# A nanobody against a Chitinimonas taiwanensis amino-acid N-acetyltransferase

The starting design is a 113-residue nanobody (VHH) that sits against a helix and the following loop of its target, an amino-acid N-acetyltransferase from Chitinimonas taiwanensis.

Target sequence, possibly one domain of the protein: MHIEPISDLRAAQQLLAAMDLPYADLATLPDLTLVGMHSAGELVAMAGIEGHAQIGLLRSLAVAPAYRQQGLASQLIAHLEQLARQQGRHTLYLLTTSAEAFFVRHGYQAIAREAAPPALRQTSQFSTLCPASARILSKPLT

Starting binder: DVQLQASGGGSVQAGGSLRLSCVASQNILSFLVMGWYRQVPGSQRERVALIMDYGTIYAGSVEGRFTISRDNAKNSIYLQMNNLKPEDSAVYYCRAADYRDYWGQGTQVTVSS

Backbone model:
């Protein structure tokens, strides 16, 4: 199963909506990279980078339940980190309520919300994940 | 504005069956996803069953026992719940999503041992 750019925004939105992840803002983002993995023509895993100049917000990481625990999320993250380097981004950020341990294993570190760049604090991802339980993680790419 | 009307809940003994219905106020083919969630007091809502263009998704705890379906002519989705267990007791909520999430009022399912 290989990773490729997502050309079908509706399929991406359906997977995100099914996984209870934000999907409505995808069409409005000026600098969005989405990649996915297909099985039998069906989108089964995806992730994206919302670009903000030389930083990126990792978002929209979703794996269909039947395909979990097969390392797909790890493959998507590694792929996006390489792509972000090629795009000239120095740091990736993300927000999570439930997957901190997973991202820490991939070299991400928790940061205070005040330490997040101002551009990211204005995003719908940042404002949508307002609960105190949401963690902000970062990873330098250089 | 989208309205979702859920019905079909009730009380049943363990091993029994119930069929939930959810009627939307508009054509359901326009939604990205529709489905059922459930909530026990003091807990977060959990995904039970979803239906979308490329298929269905079930929670592991209900797979093989619950079946989601839709009837486009009636703008409705259904949840057939078979072999019910006491742990299935909850308020069941219908969901539909396009650019927004829409929720029904919920219908109580109570399964006695």
């Amino acid at each position: 199963m290989h990773i490729e750019p997502i050309s079908d925004l509706r399929a991406a939105q359906q997977l995100l909506a099914a996984m209870d992840l934000p999907y409505a803002d995808l069409a409005t983002l000026p600098d969005l990279t989405l990649v996915g993995m297909h099985s039998a023509g069906e989108l089964v895993a995806m992730a994206g980078i919302e670009g903000h100049a030389q930083i990126g917000l990792l978002r929209s990481l979703a794996v269909a339940p039947a395909y979990r625990q097969q390392g797909l999320a790890s493959q998507l993250i590694a792929h996006l980190e390489q792509l972000a380097r090629q795009q000239g981004r120095h740091t990736l950020y993300l927000l999570t309520t439930s997957a901190e341990a997973f991202f820490v294993r991939h070299g991400y570190q928790a940061i205070a919300r005040e330490a997040a760049p101002p551009a990211l604090r204005q995003t719908s991802q940042f404002s949508t994940l307002c609960p105190a339980s949401a963690r902000i993680l970062s990873k330098p790419l250089t | 504005d989208v309205q979702l009307q859920a019905s079909g809940g009730g009380s049943v003994q363990a091993g029994g069956s119930l069929r939930l219905s959810c009627v939307a106020s508009q054509n359901i083919l326009s939604f990205l996803v529709m489905g059922w969630y459930r909530q026990v007091p003091g807990s977060q809502r959990e995904r039970v069953a979803l239906i979308m263009d490329y298929g269905t998704i079930y929670a592991g705890s209900v797979e093989g026992r619950f079946t989601i379906s839709r009837d486009n002519a009636k703008n409705s989705i259904y949840l057939q719940m078979n072999n019910l267990k006491p742990e299935d007791s909850a308020v069941y909520y219908c969901r539909a999503a396009d650019y927004r999430d829409y929720w029904g009022q919920g219908t109580q399912v109570t399964v006695s041992s």

All structures and binding effects here are computed predictions, not measurements. Numbering is sequential along each chain, not an antibody scheme.

The binder's CDR1 and CDR2 loops cover the target helix from Arg10 to Ala18. CDR3 reaches the target loop bearing Asp20 and Tyr23, and binder framework residues Tyr37 and Arg47 also meet that aspartate.

## Step 1: M52L

Modelled binding for M52L shows a gain over the starting design. In CDR2, binder Met52 rests against target Ala18, whereas leucine leans on target Gln14. The branched, less flexible side chain may fit this helix face more neatly. M52L becomes the running best.

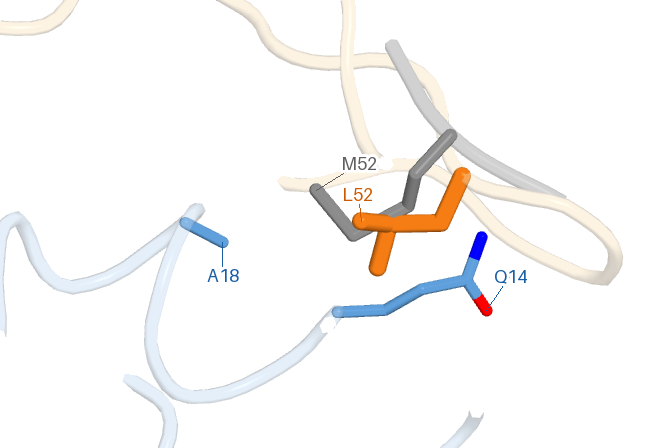
M52L beside target Gln14 and Ala18, with the old side chain gray, the new one orange and target residues blue. These views use one predicted model apiece and draw its polar contacts as dashes; the text goes by what most predictions agree on, which may be fewer bonds.

## Step 2: L32E

L32E is predicted to bind far more loosely than the running best. Binder Leu32, in CDR1, nestles among target Arg10, Gln13, Gln14 and Tyr23, and its backbone hydrogen-bonds to Gln14. With glutamate, no reliable binding arrangement emerges. Partly burying a charge probably costs more than the nearby arginine repays. Leucine stays.

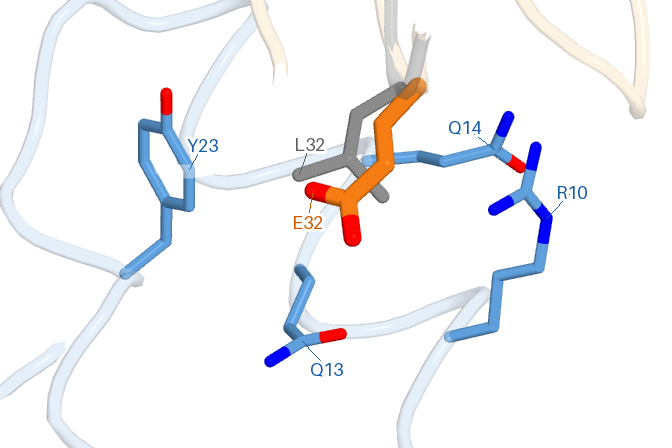
L32E laid onto the earlier pose, with target Arg10, Gln13, Gln14 and Tyr23.

## Step 3: R95Y

With R95Y, predicted binding strength shrinks. Binder Arg95, in CDR3, forms a salt bridge with target Asp20 and a hydrogen bond to the target's Ala17 backbone; tyrosine makes no lasting contact. Binder Tyr37 and Arg47 also lose their polar links to Asp20. New contacts, including binder Tyr99 against target Tyr23 and Ala24, apparently cannot compensate, and the mutation is dropped.

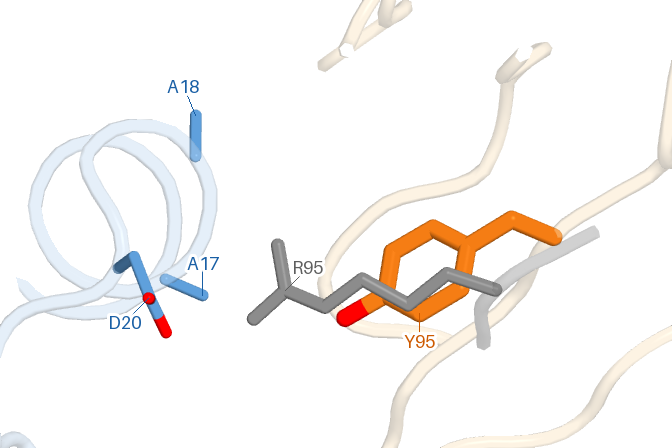
R95Y with target Ala17, Ala18 and Asp20.

## Step 4: F31D

Against the running best, the computed outcome for F31D is a large loss. Binder Phe31, in CDR1, hydrogen-bonds to target Arg10 through its backbone, while the aspartate variant cannot be placed with confidence. That bond alone does not explain the result; the ring may help shape CDR1. Phenylalanine is retained.

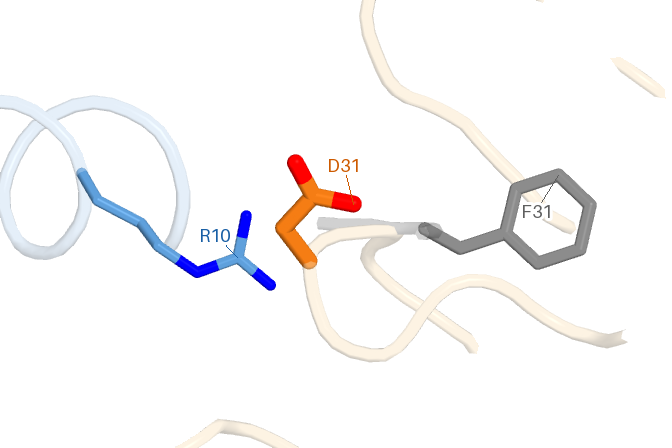
F31D laid onto the earlier pose, with target Arg10.

## Step 5: L32N

Predicted affinity after L32N turns out far lower. The snug fit of binder Leu32 between the target helix and Tyr23 again gives way to an uncertain placement. Asparagine is neutral, so the common problem with glutamate is probably the loss of a hydrophobic side chain. The mutation is discarded.

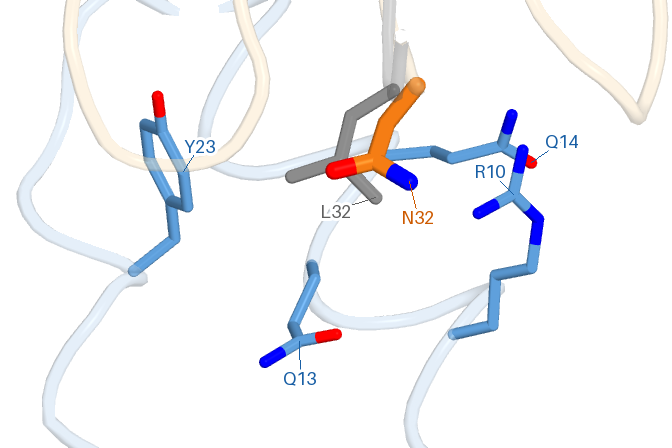
L32N laid onto the earlier pose, with target Arg10, Gln13, Gln14 and Tyr23.

## Step 6: A97I

For A97I, modelled binding shows a gain over the running best. Binder Ala97, in CDR3, only grazes target Tyr23; isoleucine lies against both Tyr23 and Ala17, plausibly filling a gap between loop and helix. Binder Val33 adds contacts with target Gln14 and Ala18, and the backbone of binder Tyr99 bonds to target Tyr23.

In exchange, binder Tyr37 and Arg95 lose hydrogen bonds to target Asp20 and Ala17, respectively, and binder Arg47 leaves target Met19. The running best is now M52L+A97I.

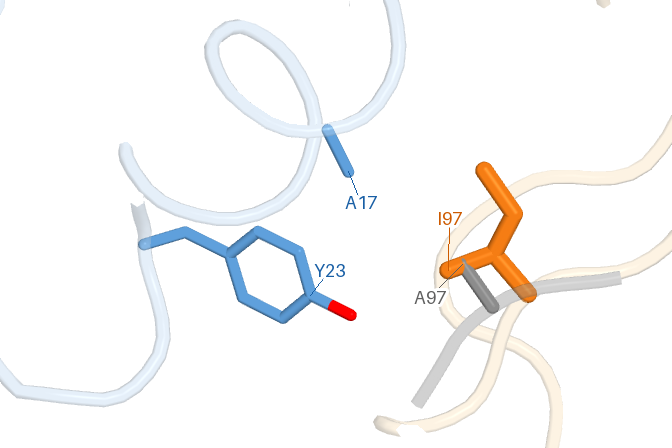
A97I with target Ala17 and Tyr23.

## Step 7: R95G

R95G is expected to bind more loosely than the running best. Glycine removes the salt bridge from binder Arg95 to target Asp20 and offers nothing in return. Since both a bulky and a tiny replacement do worse, the missing positive charge is the likely cause. Arginine stays.

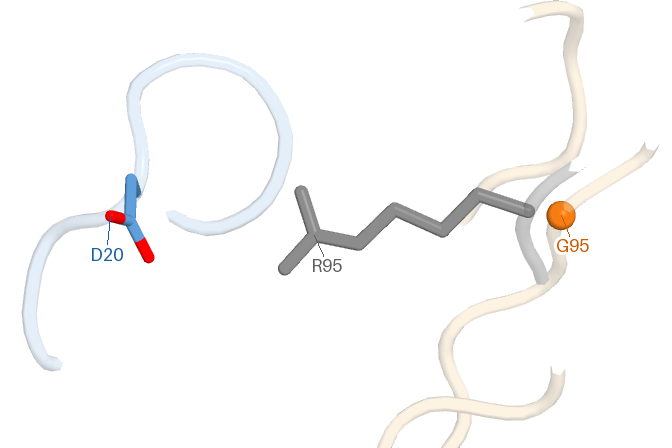
R95G with target Asp20.

## Step 8: T56S

With T56S, predicted binding strength holds about steady. Threonine and serine at this binder CDR2 position both just brush target Glu42, so the methyl group seems dispensable. Binder Val33 and Ile97 lose some contact with the target helix, without evident cost. The mutation is not carried forward.

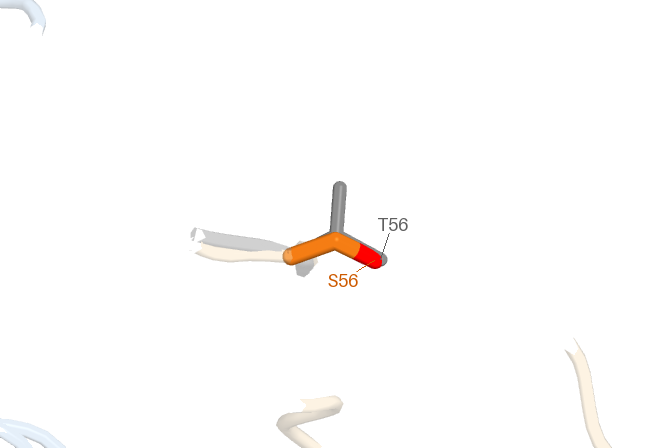
T56S, with no target residue close enough to be drawn.

## Step 9: Y99F

Compared with the running best, Y99F is a wash in predicted binding. Binder Tyr99, in CDR3, loses its hydroxyl and its hydrogen bond to target Gln13. Phenylalanine still lies against target Tyr23 and Ala24 and keeps the backbone bond to Tyr23, suggesting that the hydroxyl adds little. Tyrosine remains.

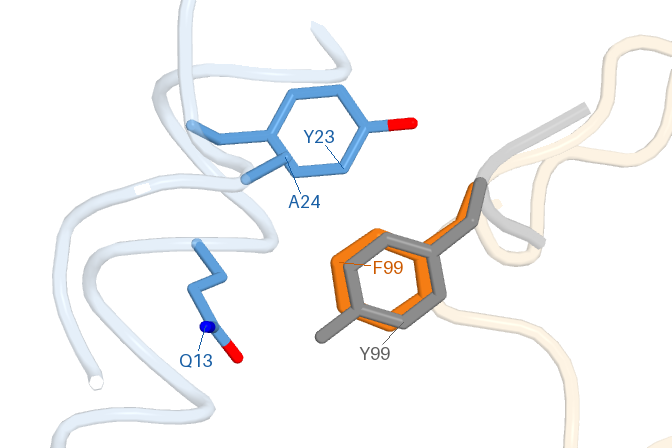
Y99F with target Gln13, Tyr23 and Ala24.

## Step 10: F31E

Computed affinity following F31E comes out far lower. Where binder Phe31 makes a backbone bond to target Arg10, the glutamate variant finds no dependable pose. The longer acid fares like aspartate, so a nearby arginine is evidently not enough to make a negative charge welcome. The mutation is dropped.

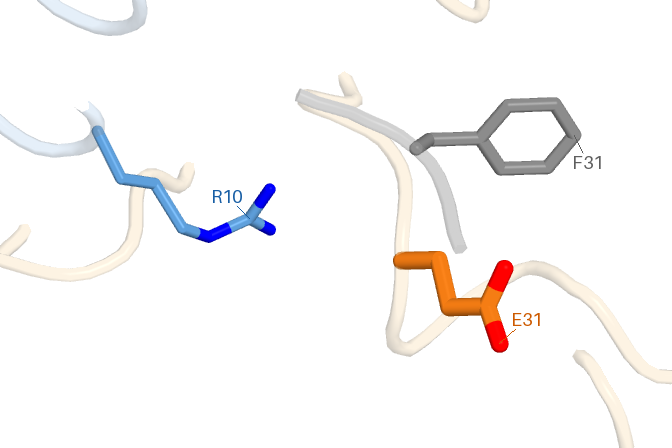
F31E laid onto the earlier pose, with target Arg10.

## Step 11: F31Y

Modelled binding for F31Y is roughly at parity with the running best. Binder Tyr31 preserves the backbone hydrogen bond to target Arg10. Set beside the two acids, this suggests that an aromatic ring supports the binding shape of CDR1, or that negative charge disturbs it. Phenylalanine stays.

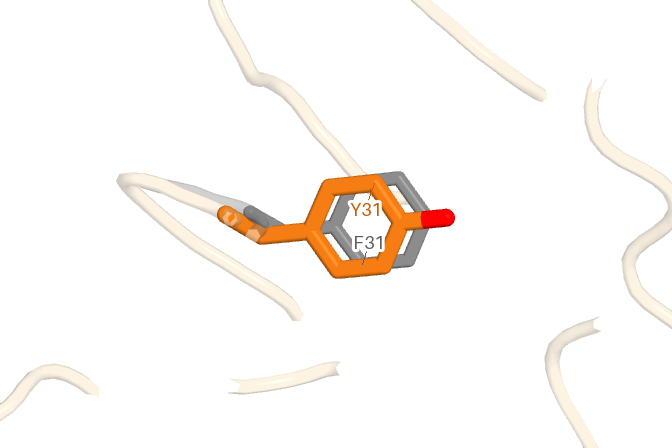
F31Y, with no target residue near enough to be drawn.

## Step 12: L52F

L52F is predicted to bind about as tightly as the running best. Like leucine, phenylalanine at binder position 52 rests on target Gln14, a contact the original methionine lacks. Binder Tyr54 picks up contacts with target Ala11 and Glu42, but no net benefit follows. Leucine is kept.

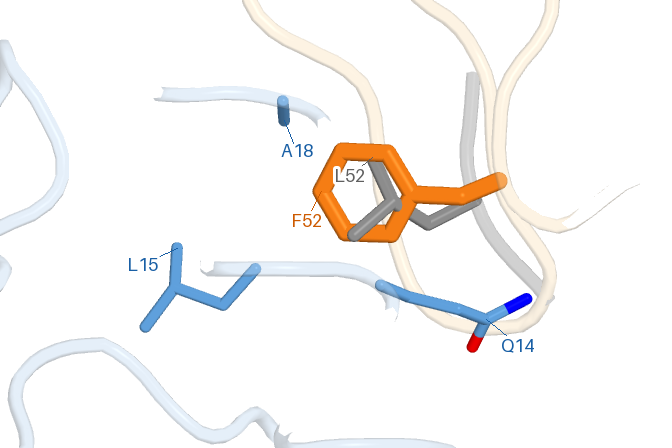
L52F with target Gln14, Leu15 and Ala18.

## Step 13: R95E

With R95E, expected binding strength falls sharply. The salt bridge to target Asp20 disappears, binder Glu95 holds no stable contact, and binder Ile97 comes away from target Ala17 and Tyr23. Repulsion between the two acids would explain why this is more damaging than tyrosine or glycine. Arginine is retained.

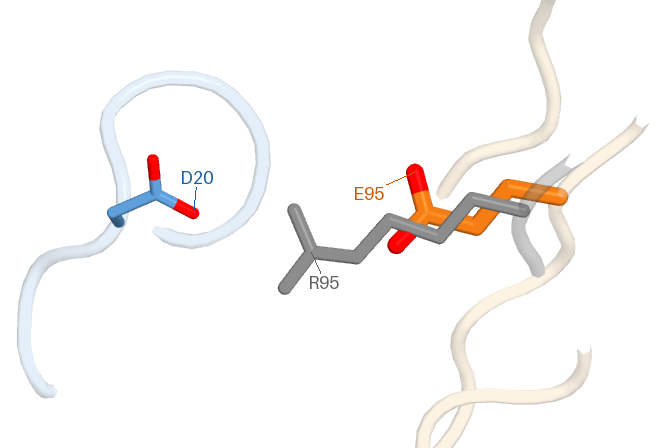
R95E with target Asp20.

## Step 14: L50W

Relative to the running best, the predicted outcome for L50W is a large loss. Binder framework residue Leu50 sits against target Ala18. Tryptophan keeps that contact and adds a hydrogen bond to the alanine's backbone, but binder Val33 loses target Ala17 and Ala18, and binder Ile97 loses Ala17. The bulky ring may wedge these surfaces apart. Leucine stays.

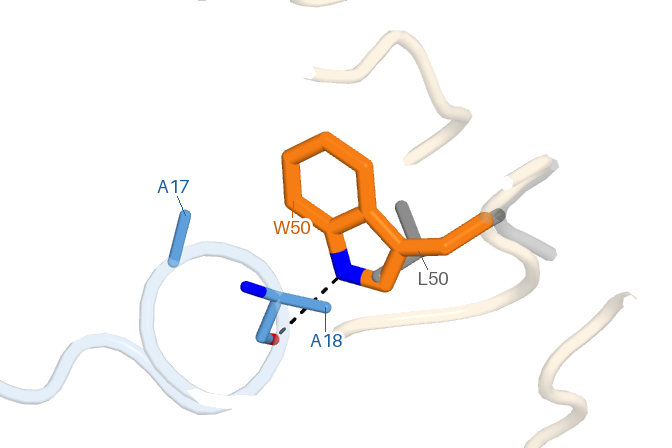
L50W with target Ala17 and Ala18.

## Step 15: V33Y

Modelled affinity after V33Y turns out far lower. Binder Val33, in CDR1, fits against target Gln14, Ala17 and Ala18, whereas the tyrosine variant has no convincing bound position. The small alanines let the binder approach closely, probably leaving no room for a ring. The mutation is discarded.

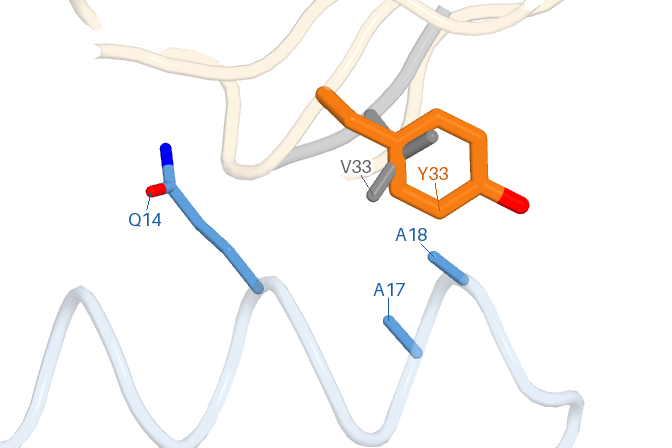
V33Y laid onto the earlier pose, with target Gln14, Ala17 and Ala18.

## Step 16: L50R

For L50R, computed binding shows a loss relative to the running best. Arginine trades binder Leu50's nonpolar contact with target Ala18 for a hydrogen bond to its backbone. Binder Arg47 shifts its own bond from that backbone to target Met19's. As with tryptophan, a new hydrogen bond seems a poor substitute for a compact fit, and leucine remains.

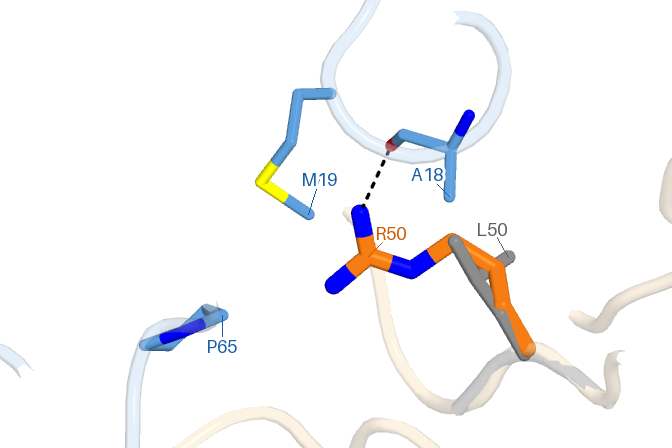
L50R with target Ala18, Met19 and Pro65.

## Step 17: Y54K

Y54K is predicted to bind more tightly than the running best. Binder Tyr54, in CDR2, only skims target Glu42, and lysine makes similarly glancing contact with target Gly41 and Glu42. Binder Tyr99 loses its backbone bond to target Tyr23. These contacts do not explain the gain, though longer-range attraction to Glu42 is possible. The running best becomes M52L+Y54K+A97I.

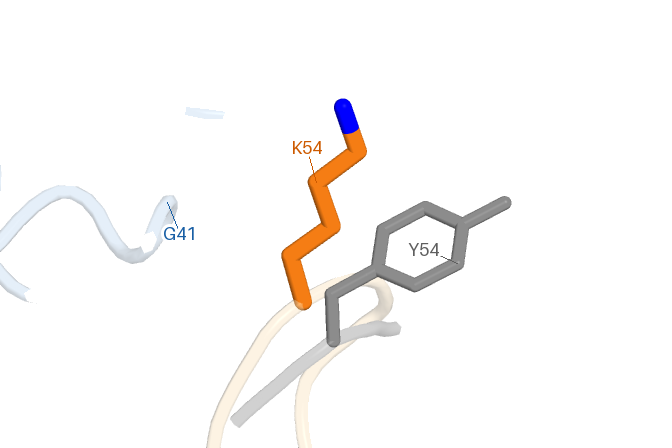
Y54K with target Gly41.

## Step 18: D53L

With D53L, predicted binding strength declines. Binder Asp53, in CDR2, forms a salt bridge with target Arg10 and lies against target Gln14, hydrogen-bonding to it through both side chain and backbone. Leucine merely grazes Gln14. A new backbone bond from binder Ser30 to target Arg10 apparently cannot replace this polar network. Aspartate stays.

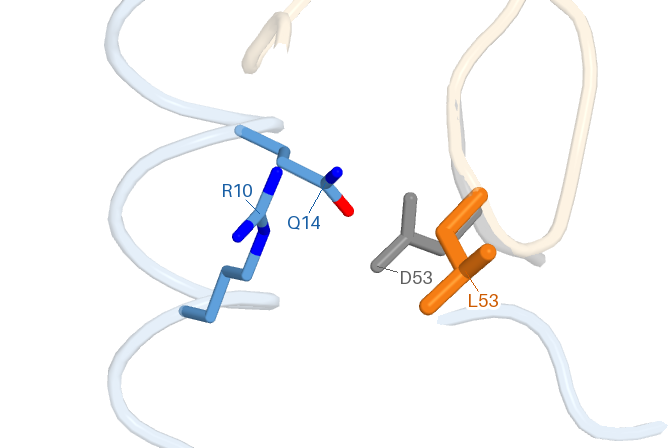
D53L with target Arg10 and Gln14.

## M52L+Y54K+A97I

The overall best design is M52L+Y54K+A97I, which has a confidently modelled interface and is predicted to bind far better than the start.

Final binder: DVQLQASGGGSVQAGGSLRLSCVASQNILSFLVMGWYRQVPGSQRERVALILDKGTIYAGSVEGRFTISRDNAKNSIYLQMNNLKPEDSAVYYCRAIDYRDYWGQGTQVTVSS

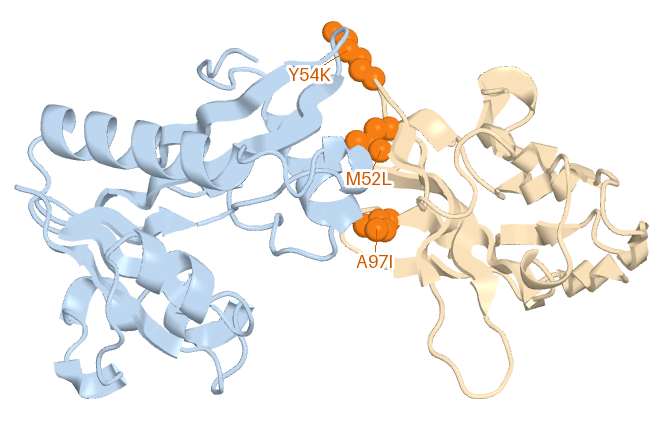
The whole final complex, with the target pale blue, the binder pale orange and the side chains that differ from the start as orange spheres.

## What this target wants from a binder

The predictions favor well-fitted hydrophobic side chains over target Gln14, Ala17, Ala18 and Tyr23, supplied by binder Leu32, Val33, Leu50, Leu52 and Ile97. The preferred size depends on the site: binder position 97 gains from isoleucine over alanine and 52 accepts phenylalanine, while 33 and 50 do worse with the larger residues tried.

Around that patch, they favor complementary charges: binder Arg95, alongside Arg47, at target Asp20, and binder Asp53 at target Arg10. Lysine is preferred to tyrosine at binder position 54, for less certain reasons. Phenylalanine and tyrosine serve about equally at binder positions 31 and 99, as do threonine and serine at 56.

In the binder, the predictions argue against polar residues at 32, acids at 31, bulk at 33 or 50, replacing the acid at 53 with leucine, and removing or especially reversing the positive charge at 95.